# Designing a nanobody against a Bifidobacterium adolescentis DNA-binding protein

Target, a DNA-binding protein from Bifidobacterium adolescentis: MNLKARLRTAIAKRNALTVDQMAQLLSCPKQVVLNLVELGRLTPLSTNPLVFSQEEAQRGKKEYDRRQEALTEIIRLGEGLE

Starting nanobody, numbered sequentially: QVQLQESGGGLVQPGGSLRLSCAASGSDFRIGISGWYRQDPGKGRELVALITKGGRTKYAGSVKGRFTISRDNAKNTVYLEMSSLKPEDTAVYYCNAVVSIRGLGLGLFWGQGTQVTVSS

Predicted starting complex, target first:
């Protein structure tokens, strides 16, 4: 790996989110972030360390929030039947 | 990780019957509220039938009296019995479930869909 590639990697990682920062962004436990990676719903920039680009973090948050809203609505429908 | 898989779709004549299955697989999970939805191309998914953990059900008006949702908790499977099928019932059918995963909490999962075509 040449010096230019190492500098680009360092710059990208400086702007990237850690698992903790991603969990804070989603307002969820860290384990949920790890599960989203396993499910293919979040795509990390690298895996050692596990980090996410700013672009992927925002895309993932938008999708996660949509899924959480749908979950809440379905639960409310079920509670209305009980 | 939990996965839902629909099966039982196909081509059937008007007035015919089909049974759709939605099997959940994975480890250390329990299925809560679950439902069947259907979607025409270019449209949103509409609720067809819903079943709670306790077995209470809700149906769309267009299918009431013709479709029956049920669940078999031992097999982690939810069913949709469809009878008196009409061409209007043609759609891709999706199941979903709110799933409790030990140590992780609640999540919403969807299957990939199964095509139902009602045509002579």
């Amino acid at each position: 790996m040449n010096l230019k590639a190492r500098l680009r990697t360092a710059i990208a990682k400086r702007n990237a989110l850690t698992v903790d920062q991603m969990a804070q962004l989603l307002s969820c436990p860290k384990q949920v972030v790890l599960n989203l990676v396993e499910l293919g719903r979040l795509t990390p920039l690298s895996t050692n360390p596990l980090v996410f680009s700013q672009e992927e973090a925002q895309r993932g948050k938008k999708e996660y929030d949509r899924r959480q809203e749908a979950l809440t609505e379905i639960i409310r429908l079920g509670e209305g039947l009980e | 990780q939990v996965q839902l898989q629909e099966s039982g779709g196909g081509l059937v004549q008007p007035g015919g019957s089909l049974r759709l299955s939605c099997a959940a697989s994975g480890s250390d999970f329990r299925i809560g509220i679950s439902g069947w939805y259907r979607q025409d191309p270019g449209k949103g998914r509409e609720l067809v039938a819903l079943i709670t953990k306790g077995g209470r059900t809700k149906y769309a008006g267009s299918v009431k009296g013709r479709f029956t949702i049920s669940r078999d908790n031992a097999k982690n499977t939810v069913y949709l019995e469809m009878s008196s099928l009409k061409p209007e019932d043609t759609a891709v059918y999706y199941c979903n479930a709110v799933v409790s995963i030990r140590g992780l909490g609640l999540g919403l999962f969807w299957g990939q869909g199964t095509q139902v075509t009602v045509s002579s």

Every structure, gain, loss and neutral result here is a computational estimate, not a measurement.

## Candidate 1

Q: Nanobody Leu50 in CDR2 grazes target Leu77 and Leu81, while in CDR3, Leu104 touches target Gln31 and Asn35 and Leu108 rests on Ala70, Leu71 and Ile74. What follows from Leu50 to Phe, Leu104 to Val and Leu108 to Met?

A: A large predicted loss, so the starting design remains the reference. No reliable complex emerges. All three replacements stay hydrophobic, suggesting that shape matters too.

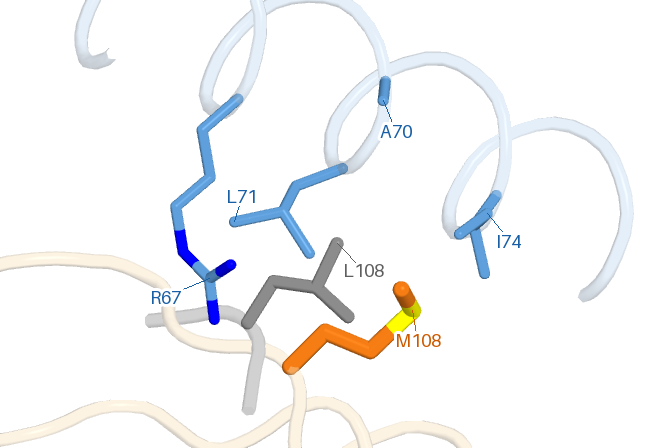
Nanobody Leu108 to Met near target Ala70, Leu71 and Ile74, with the old side chain gray, the new one orange and target residues blue. Throughout, dashed lines are the polar contacts of just the one model drawn; the text goes by what most predictions agree on, which may be fewer bonds.

## Candidate 2

Q: Thr52 in CDR2 touches target Gly78 and Leu81 and hydrogen-bonds to Glu82; Leu104 meets target Gln31 and Asn35; Phe109 in CDR3 lies against target Leu39. How do Thr52 to Ile, Leu104 to Met and Phe109 to Tyr fare?

A: Together they are predicted to be harmless, and the reference stays. Ile52 keeps the packing without the hydrogen bond, Met104 holds only Asn35, and Tyr109 leaves the target. Nanobody Ile33 gains target Gly78, perhaps compensating.

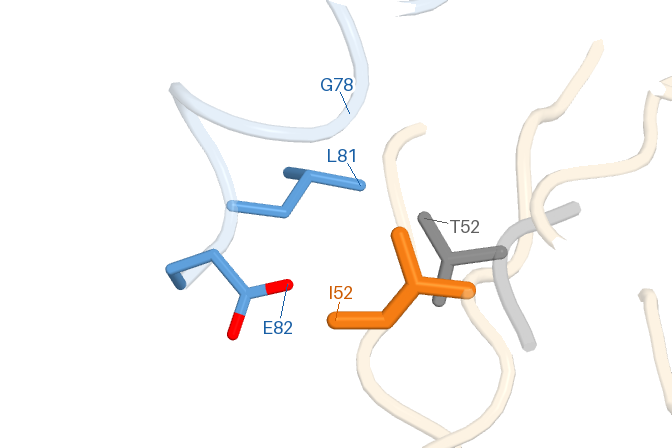
Thr52 to Ile beside target Gly78, Leu81 and Glu82.

## Candidate 3

Q: Ile31 in CDR1 has no lasting contact, Gly54 in CDR2 skims target Glu82, and Leu104 touches target Gln31 and Asn35. What about Ile31 to Val, Gly54 to Arg and Leu104 to Phe?

A: This set is predicted to improve binding and becomes the reference. Val31 stays off the target, Phe104 lies on Asn35, and Arg54 reaches Glu82. Placing a positive charge beside that acid plausibly helps, though its share is not isolated.

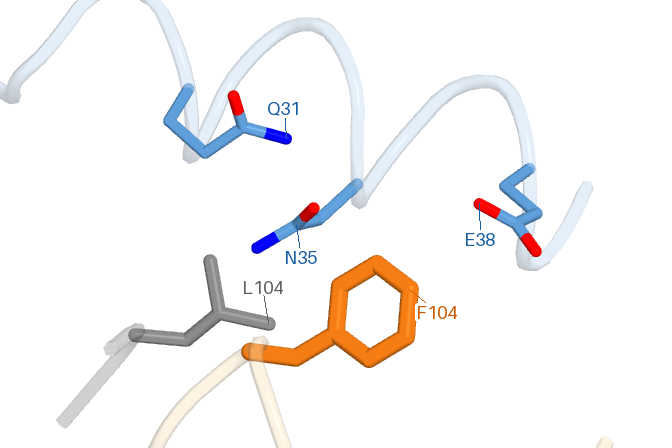
Leu104 to Phe near target Gln31, Asn35 and Glu38.

## Candidate 4

Q: Thr52 hydrogen-bonds to target Glu82, Phe104 contacts target Asn35, and Leu106 in CDR3 brushes target Leu71 and Ile75. What comes of Thr52 to Glu, Phe104 to Tyr and Leu106 to Arg?

A: The candidate comes out behind in the prediction, with its placement uncertain. Glu52 might repel Glu82, and Arg106 would bring charge toward a nonpolar surface.

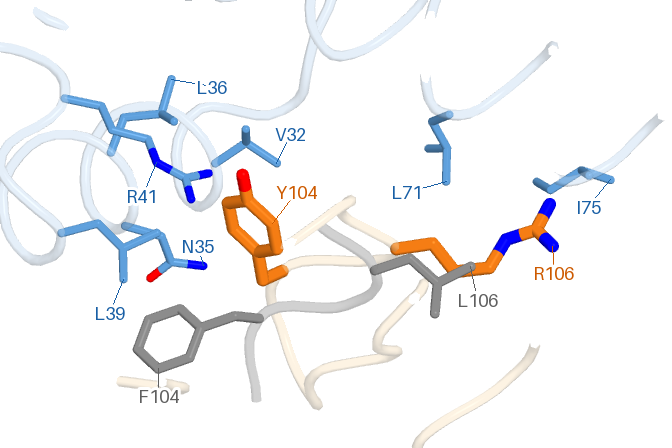
Phe104 to Tyr and Leu106 to Arg, with target Asn35, Leu39, Leu71 and Ile75.

## Candidate 5

Q: Thr57 in CDR2 grazes target Leu81, and Val98 in CDR3 sits on target Leu71 and Ile74. Leu108 covers target Ala70, Leu71 and Ile74, its backbone hydrogen-bonding to Arg41 and Arg67. What happens with Thr57 to His, Val98 to Ile and Leu108 to Phe?

A: Binding is predicted to weaken sharply, and no dependable pose is found. Enlarging two side chains on the same stretch of target helix may crowd it.

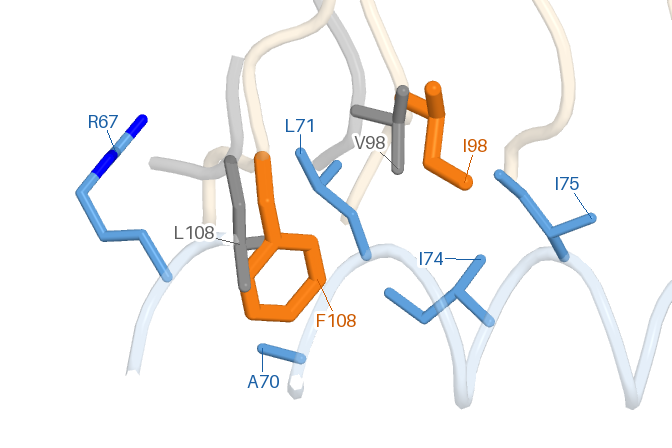
Leu108 to Phe and Val98 to Ile by target Ala70, Leu71, Ile74 and Ile75.

## Candidate 6

Q: Ile33 in CDR1 touches target Ile74, Val98 meets target Leu71 and Ile74, and Phe104 meets target Asn35. What is the effect of Ile33 to Phe, Val98 to Pro and Phe104 to Gly?

A: They are predicted to be very harmful, leaving the binding position unresolved. A bulky ring or a backbone-restricting proline could disturb the fit around Ile74, while glycine offers Asn35 no side chain.

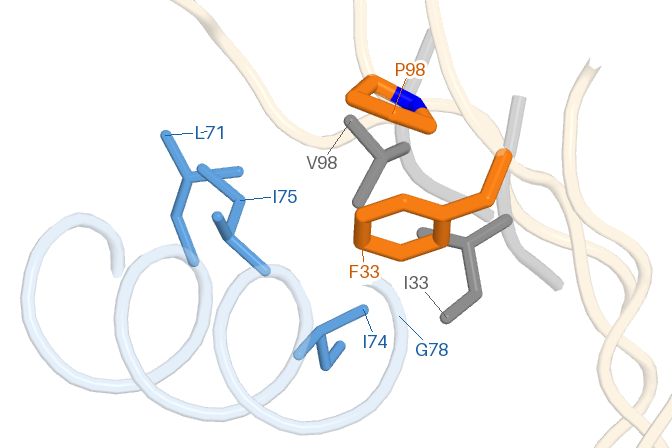
Ile33 to Phe and Val98 to Pro near target Leu71, Ile74 and Gly78.

## Candidate 7

Q: Thr52 touches target Gly78, Leu81 and Glu82, Arg54 also meets Glu82, and Val98 rests on target Leu71 and Ile74. Do Thr52 to Ser, Arg54 to Lys and Val98 to Ile matter?

A: They are predicted to impair binding. Ser52 retains only Leu81, Lys54 hardly reaches Glu82, and Leu108 loses its backbone bond to target Arg41. Ile98 adds target Ile75, apparently too little to offset those lost contacts.

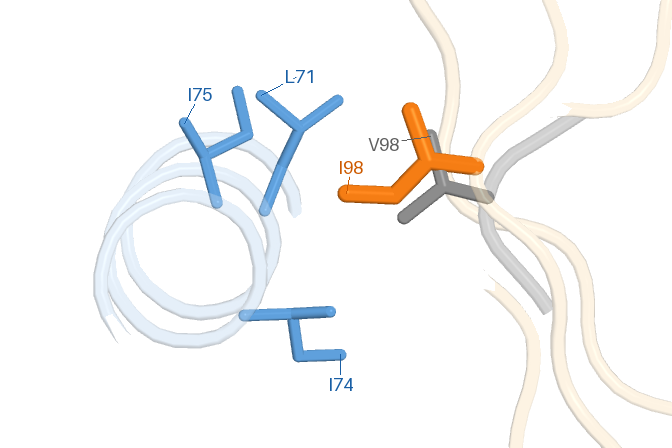
Val98 to Ile against target Leu71, Ile74 and Ile75.

## Candidate 8

Q: Nanobody Leu50, Phe104 and Phe109 lie against target Leu77, Asn35 and Leu39, respectively. Where do Leu50 to Arg, Phe104 to His and Phe109 to Gln lead?

A: To a large predicted loss, without a trustworthy complex. Each replacement adds polarity, and arginine seems especially ill suited to a leucine surface.

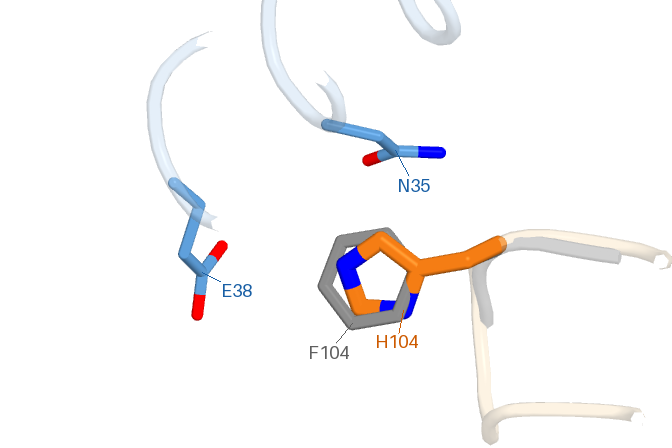
Phe104 to His near target Asn35 and Glu38, with the variant laid onto the earlier design's pose.

## Candidate 9

Q: Arg54 contacts target Glu82, Phe104 contacts target Asn35, and Leu108 covers target Ala70, Leu71 and Ile74. How does the design respond to Arg54 to Lys, Phe104 to Leu and Leu108 to Ser?

A: It comes out far behind in the prediction and cannot be placed with confidence. Leu104 was tolerated at the start, so suspicion falls more on the other two, particularly small, polar Ser108 facing a hydrophobic patch.

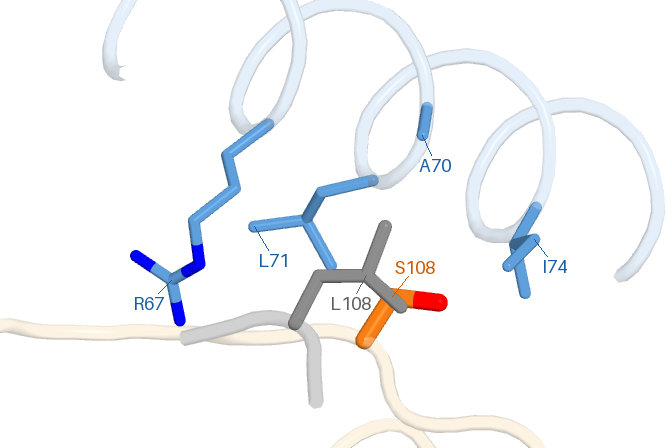
Leu108 to Ser beside target Ala70, Leu71 and Ile74.

## Candidate 10

Q: In CDR3, Asn96 skims target Ile74, Phe104 touches target Asn35, and Gly107 grazes target Leu71. What results from Asn96 to Phe, Phe104 to Ser and Gly107 to Tyr?

A: A large predicted gain makes this the reference. Phe96 settles on Ile74, which Val98 releases. Ser104 touches target Gln31 and bonds to Asn35 through its backbone. Tyr107 spans target Val32, Asn35, Leu36 and Leu39 and hydrogen-bonds to Asn35.

Nanobody Ile101 also reaches Leu39, while nanobody Arg102 bonds to Asn35 and forms a salt bridge with target Glu38. Fuller coverage of both helices probably explains the gain.

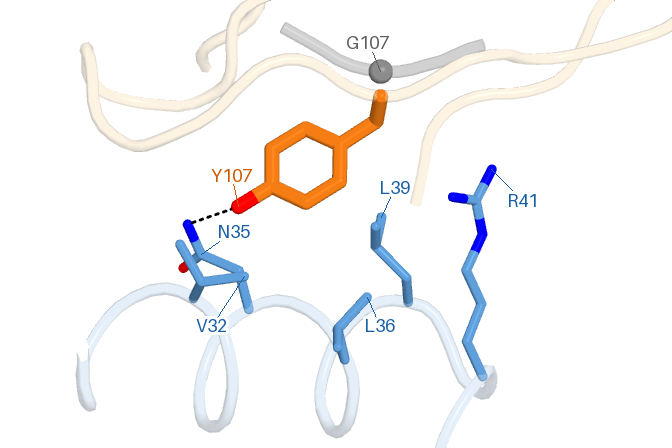
Gly107 to Tyr among target Val32, Asn35, Leu36 and Leu39.

## Candidate 11

Q: Arg56 and Lys58 in CDR2 lean on target Leu81, and Tyr107 spans target Val32, Asn35, Leu36 and Leu39. What do Arg56 to Lys, Lys58 to Ala and Tyr107 to Gln bring?

A: They are predicted to weaken binding. Lys56 and Ala58 still touch Leu81, and Gln107 keeps Leu39 and hydrogen-bonds to target Arg41. Leu108 gains packing on target Arg67, but the Ile101 and Arg102 contacts vanish, and nanobody Arg45 nears the like-charged target Arg66. Thinner coverage around Asn35 may contribute.

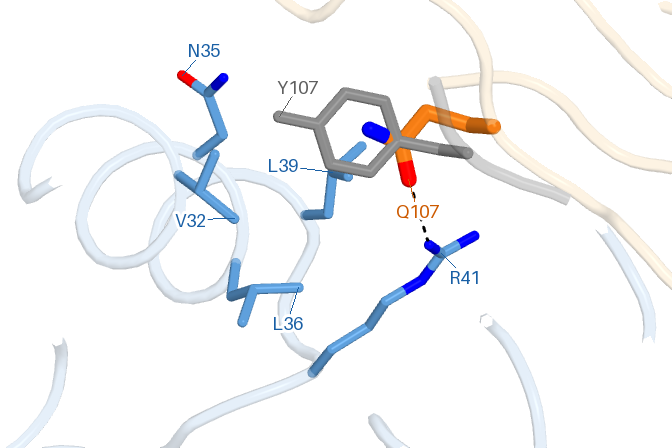
Tyr107 to Gln near target Asn35, Leu39 and Arg41.

## Candidate 12

Q: Val98 touches target Leu71, Tyr107 hydrogen-bonds to target Asn35, and Leu108 rests on target Ala70, Leu71 and Ile74. What about Val98 to Arg, Tyr107 to Phe and Leu108 to Phe?

A: Binding is predicted to be severely impaired, and no convincing pose remains. Phe107 lacks tyrosine's hydroxyl, but a charge at 98 or a ring at 108 seems likelier to disrupt the hydrophobic fit.

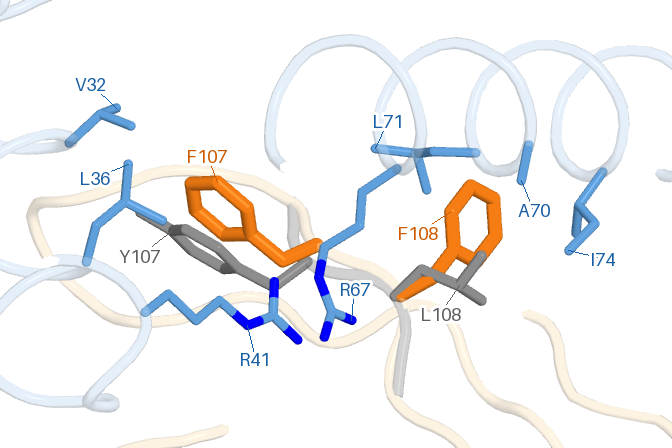
Tyr107 to Phe and Leu108 to Phe near target Val32, Leu36, Leu71 and Ile74, with the variant laid onto the earlier design's pose.

## Candidate 13

Q: Thr52 touches target Leu81 and bonds to Glu82, while Val98 and Leu106 both meet target Leu71. How do Thr52 to Ser, Val98 to Ile and Leu106 to Gly compare?

A: They give a predicted loss. Ser52 drops the Glu82 bond, Gly106 scarcely touches Leu71, and Ile98 adds target Ile74. Nanobody Leu47, Leu50 and Lys58 gain contacts around target Leu77 and Leu81, but Ile33 and Ser104 lose theirs, suggesting a less favorable seating.

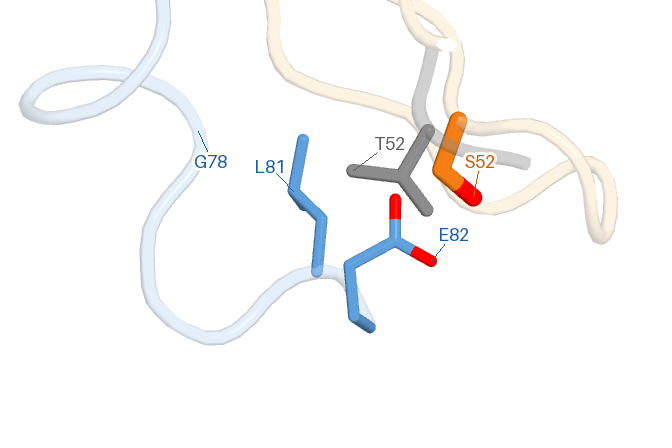
Thr52 to Ser beside target Gly78, Leu81 and Glu82.

## Candidate 14

Q: Ile101 in CDR3 touches target Leu39, Ser104 meets target Gln31 and Asn35, and Tyr107 covers target Val32, Asn35, Leu36 and Leu39. What follows from Ile101 to Met, Ser104 to Tyr and Tyr107 to Gly?

A: The combination is predicted to be harmful. Met101 keeps Leu39, and Tyr104 lies on Asn35 and hydrogen-bonds to target Glu38. Gly107 has no stable contact, however, and Arg102 and Leu106 disengage. The ring at 104 seemingly cannot make up for this.

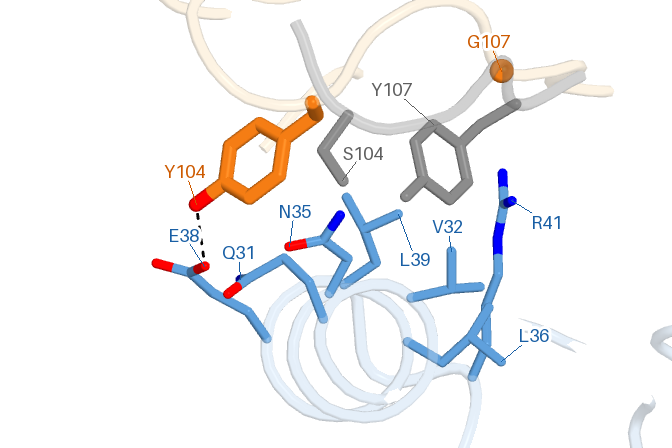
Ser104 to Tyr and Tyr107 to Gly near target Asn35, Glu38 and Leu39.

## Candidate 15

Q: Arg102 in CDR3 bonds to target Asn35 and Glu38, Ser104 meets target Gln31 and Asn35, and Tyr107 lies across target Val32, Asn35, Leu36 and Leu39. What comes of Arg102 to Pro, Ser104 to Leu and Tyr107 to Gln?

A: Predicted binding is essentially unchanged, so the reference stands. Pro102, Ile101 and Leu106 lose contact, but Leu104 covers Asn35, Glu38 and Leu39, Gln107 touches Leu39 and bonds to target Arg41, and Leu108 adds packing on target Arg67. These contacts appear to balance the lost salt bridge and tyrosine.

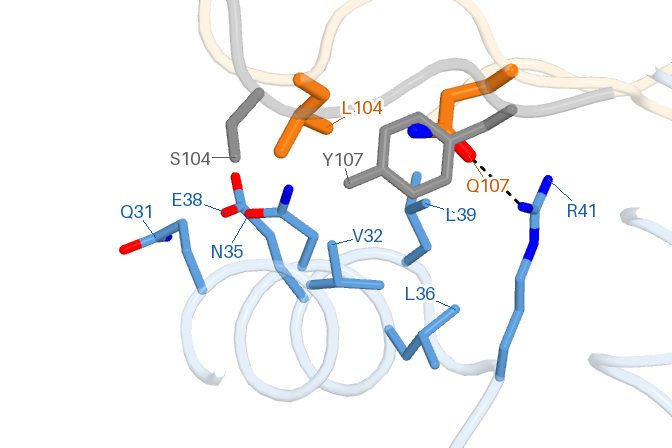
Tyr107 to Gln and Ser104 to Leu with target Asn35, Glu38, Leu39 and Arg41.

## Candidate 16

Q: Arg56 leans on target Leu81, Ser104 meets target Gln31 and Asn35, and Tyr107 spans target Val32, Asn35, Leu36 and Leu39. What happens with Arg56 to Lys, Ser104 to Phe and Tyr107 to Gln?

A: They are predicted to strengthen binding, giving a new reference. Lys56 keeps Leu81, Phe104 covers Asn35, Leu39 and target Glu38, and Gln107 touches Leu39 and bonds to target Arg41. Leu108 gains packing on target Arg67, while Ile101 and Arg102 let go.

Candidate 11 shares Lys56 and Gln107, so the difference lies in adding Phe104, keeping Lys58, or both. The ring plausibly restores coverage that Tyr107 provided.

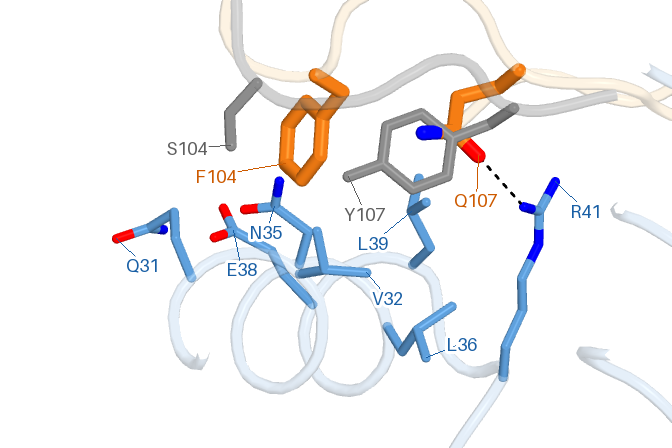
Tyr107 to Gln and Ser104 to Phe with target Asn35, Glu38, Leu39 and Arg41.

## Candidate 17

Q: Lys56 touches target Leu81, Leu108 rests on target Arg67, Ala70, Leu71 and Ile74, and Phe109 brushes target Arg41 and Arg67. What is the effect of Lys56 to Arg, Leu108 to Gly and Phe109 to Asp?

A: The predicted loss is large, with no reliable pose. Earlier references tolerated Arg56, and although Asp109 could pair with the target arginines, it removes a ring. Stripping away the Leu108 side chain is the likeliest cause.

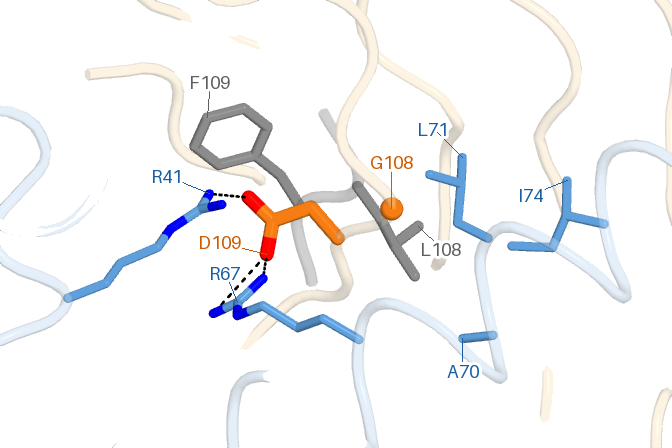
Leu108 to Gly and Phe109 to Asp near target Arg41, Arg67, Leu71 and Ile74.

## The best design

Candidate 16 is the best overall, far ahead of the start in predicted binding and with a confidently modelled interface. It carries Ile31 to Val, Gly54 to Arg, Arg56 to Lys, Asn96 to Phe, Leu104 to Phe and Gly107 to Gln.

Final sequence: QVQLQESGGGLVQPGGSLRLSCAASGSDFRVGISGWYRQDPGKGRELVALITKRGKTKYAGSVKGRFTISRDNAKNTVYLEMSSLKPEDTAVYYCFAVVSIRGFGLQLFWGQGTQVTVSS

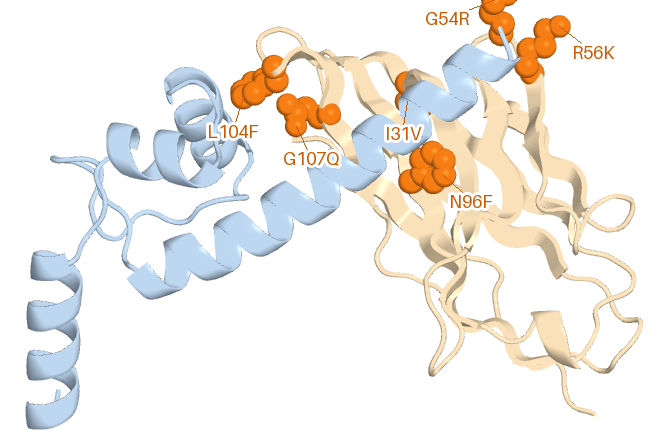
The final complex, with the target pale blue, the nanobody pale orange and side chains that differ from the start as orange spheres.

## What this target wants

The predictions favor hydrophobic coverage of the target helix bearing Ala70, Leu71, Ile74, Leu77 and Leu81. Nanobody Leu108, Val98, Phe96, Ile33, Tyr37 and Leu50 provide it, joined by Lys56 and Lys58 at Leu81. Leu108 looks central, since its backbone also bonds to target Arg41 and Arg67, and every candidate replacing it shows a large predicted loss.

At the edges, the predictions favor Thr52 and Arg54 for a hydrogen bond and salt bridge to target Glu82. Around target Asn35 and Leu39, they favor either Tyr107 with Ser104 or, in the best design, Phe104 with Gln107 bonding to target Arg41.

They disfavor resizing Leu108, Val98 or Ile33, putting charge against the hydrophobic helix, and placing an acid beside Glu82. Because replacements always come in groups, these are patterns rather than proven effects of single residues.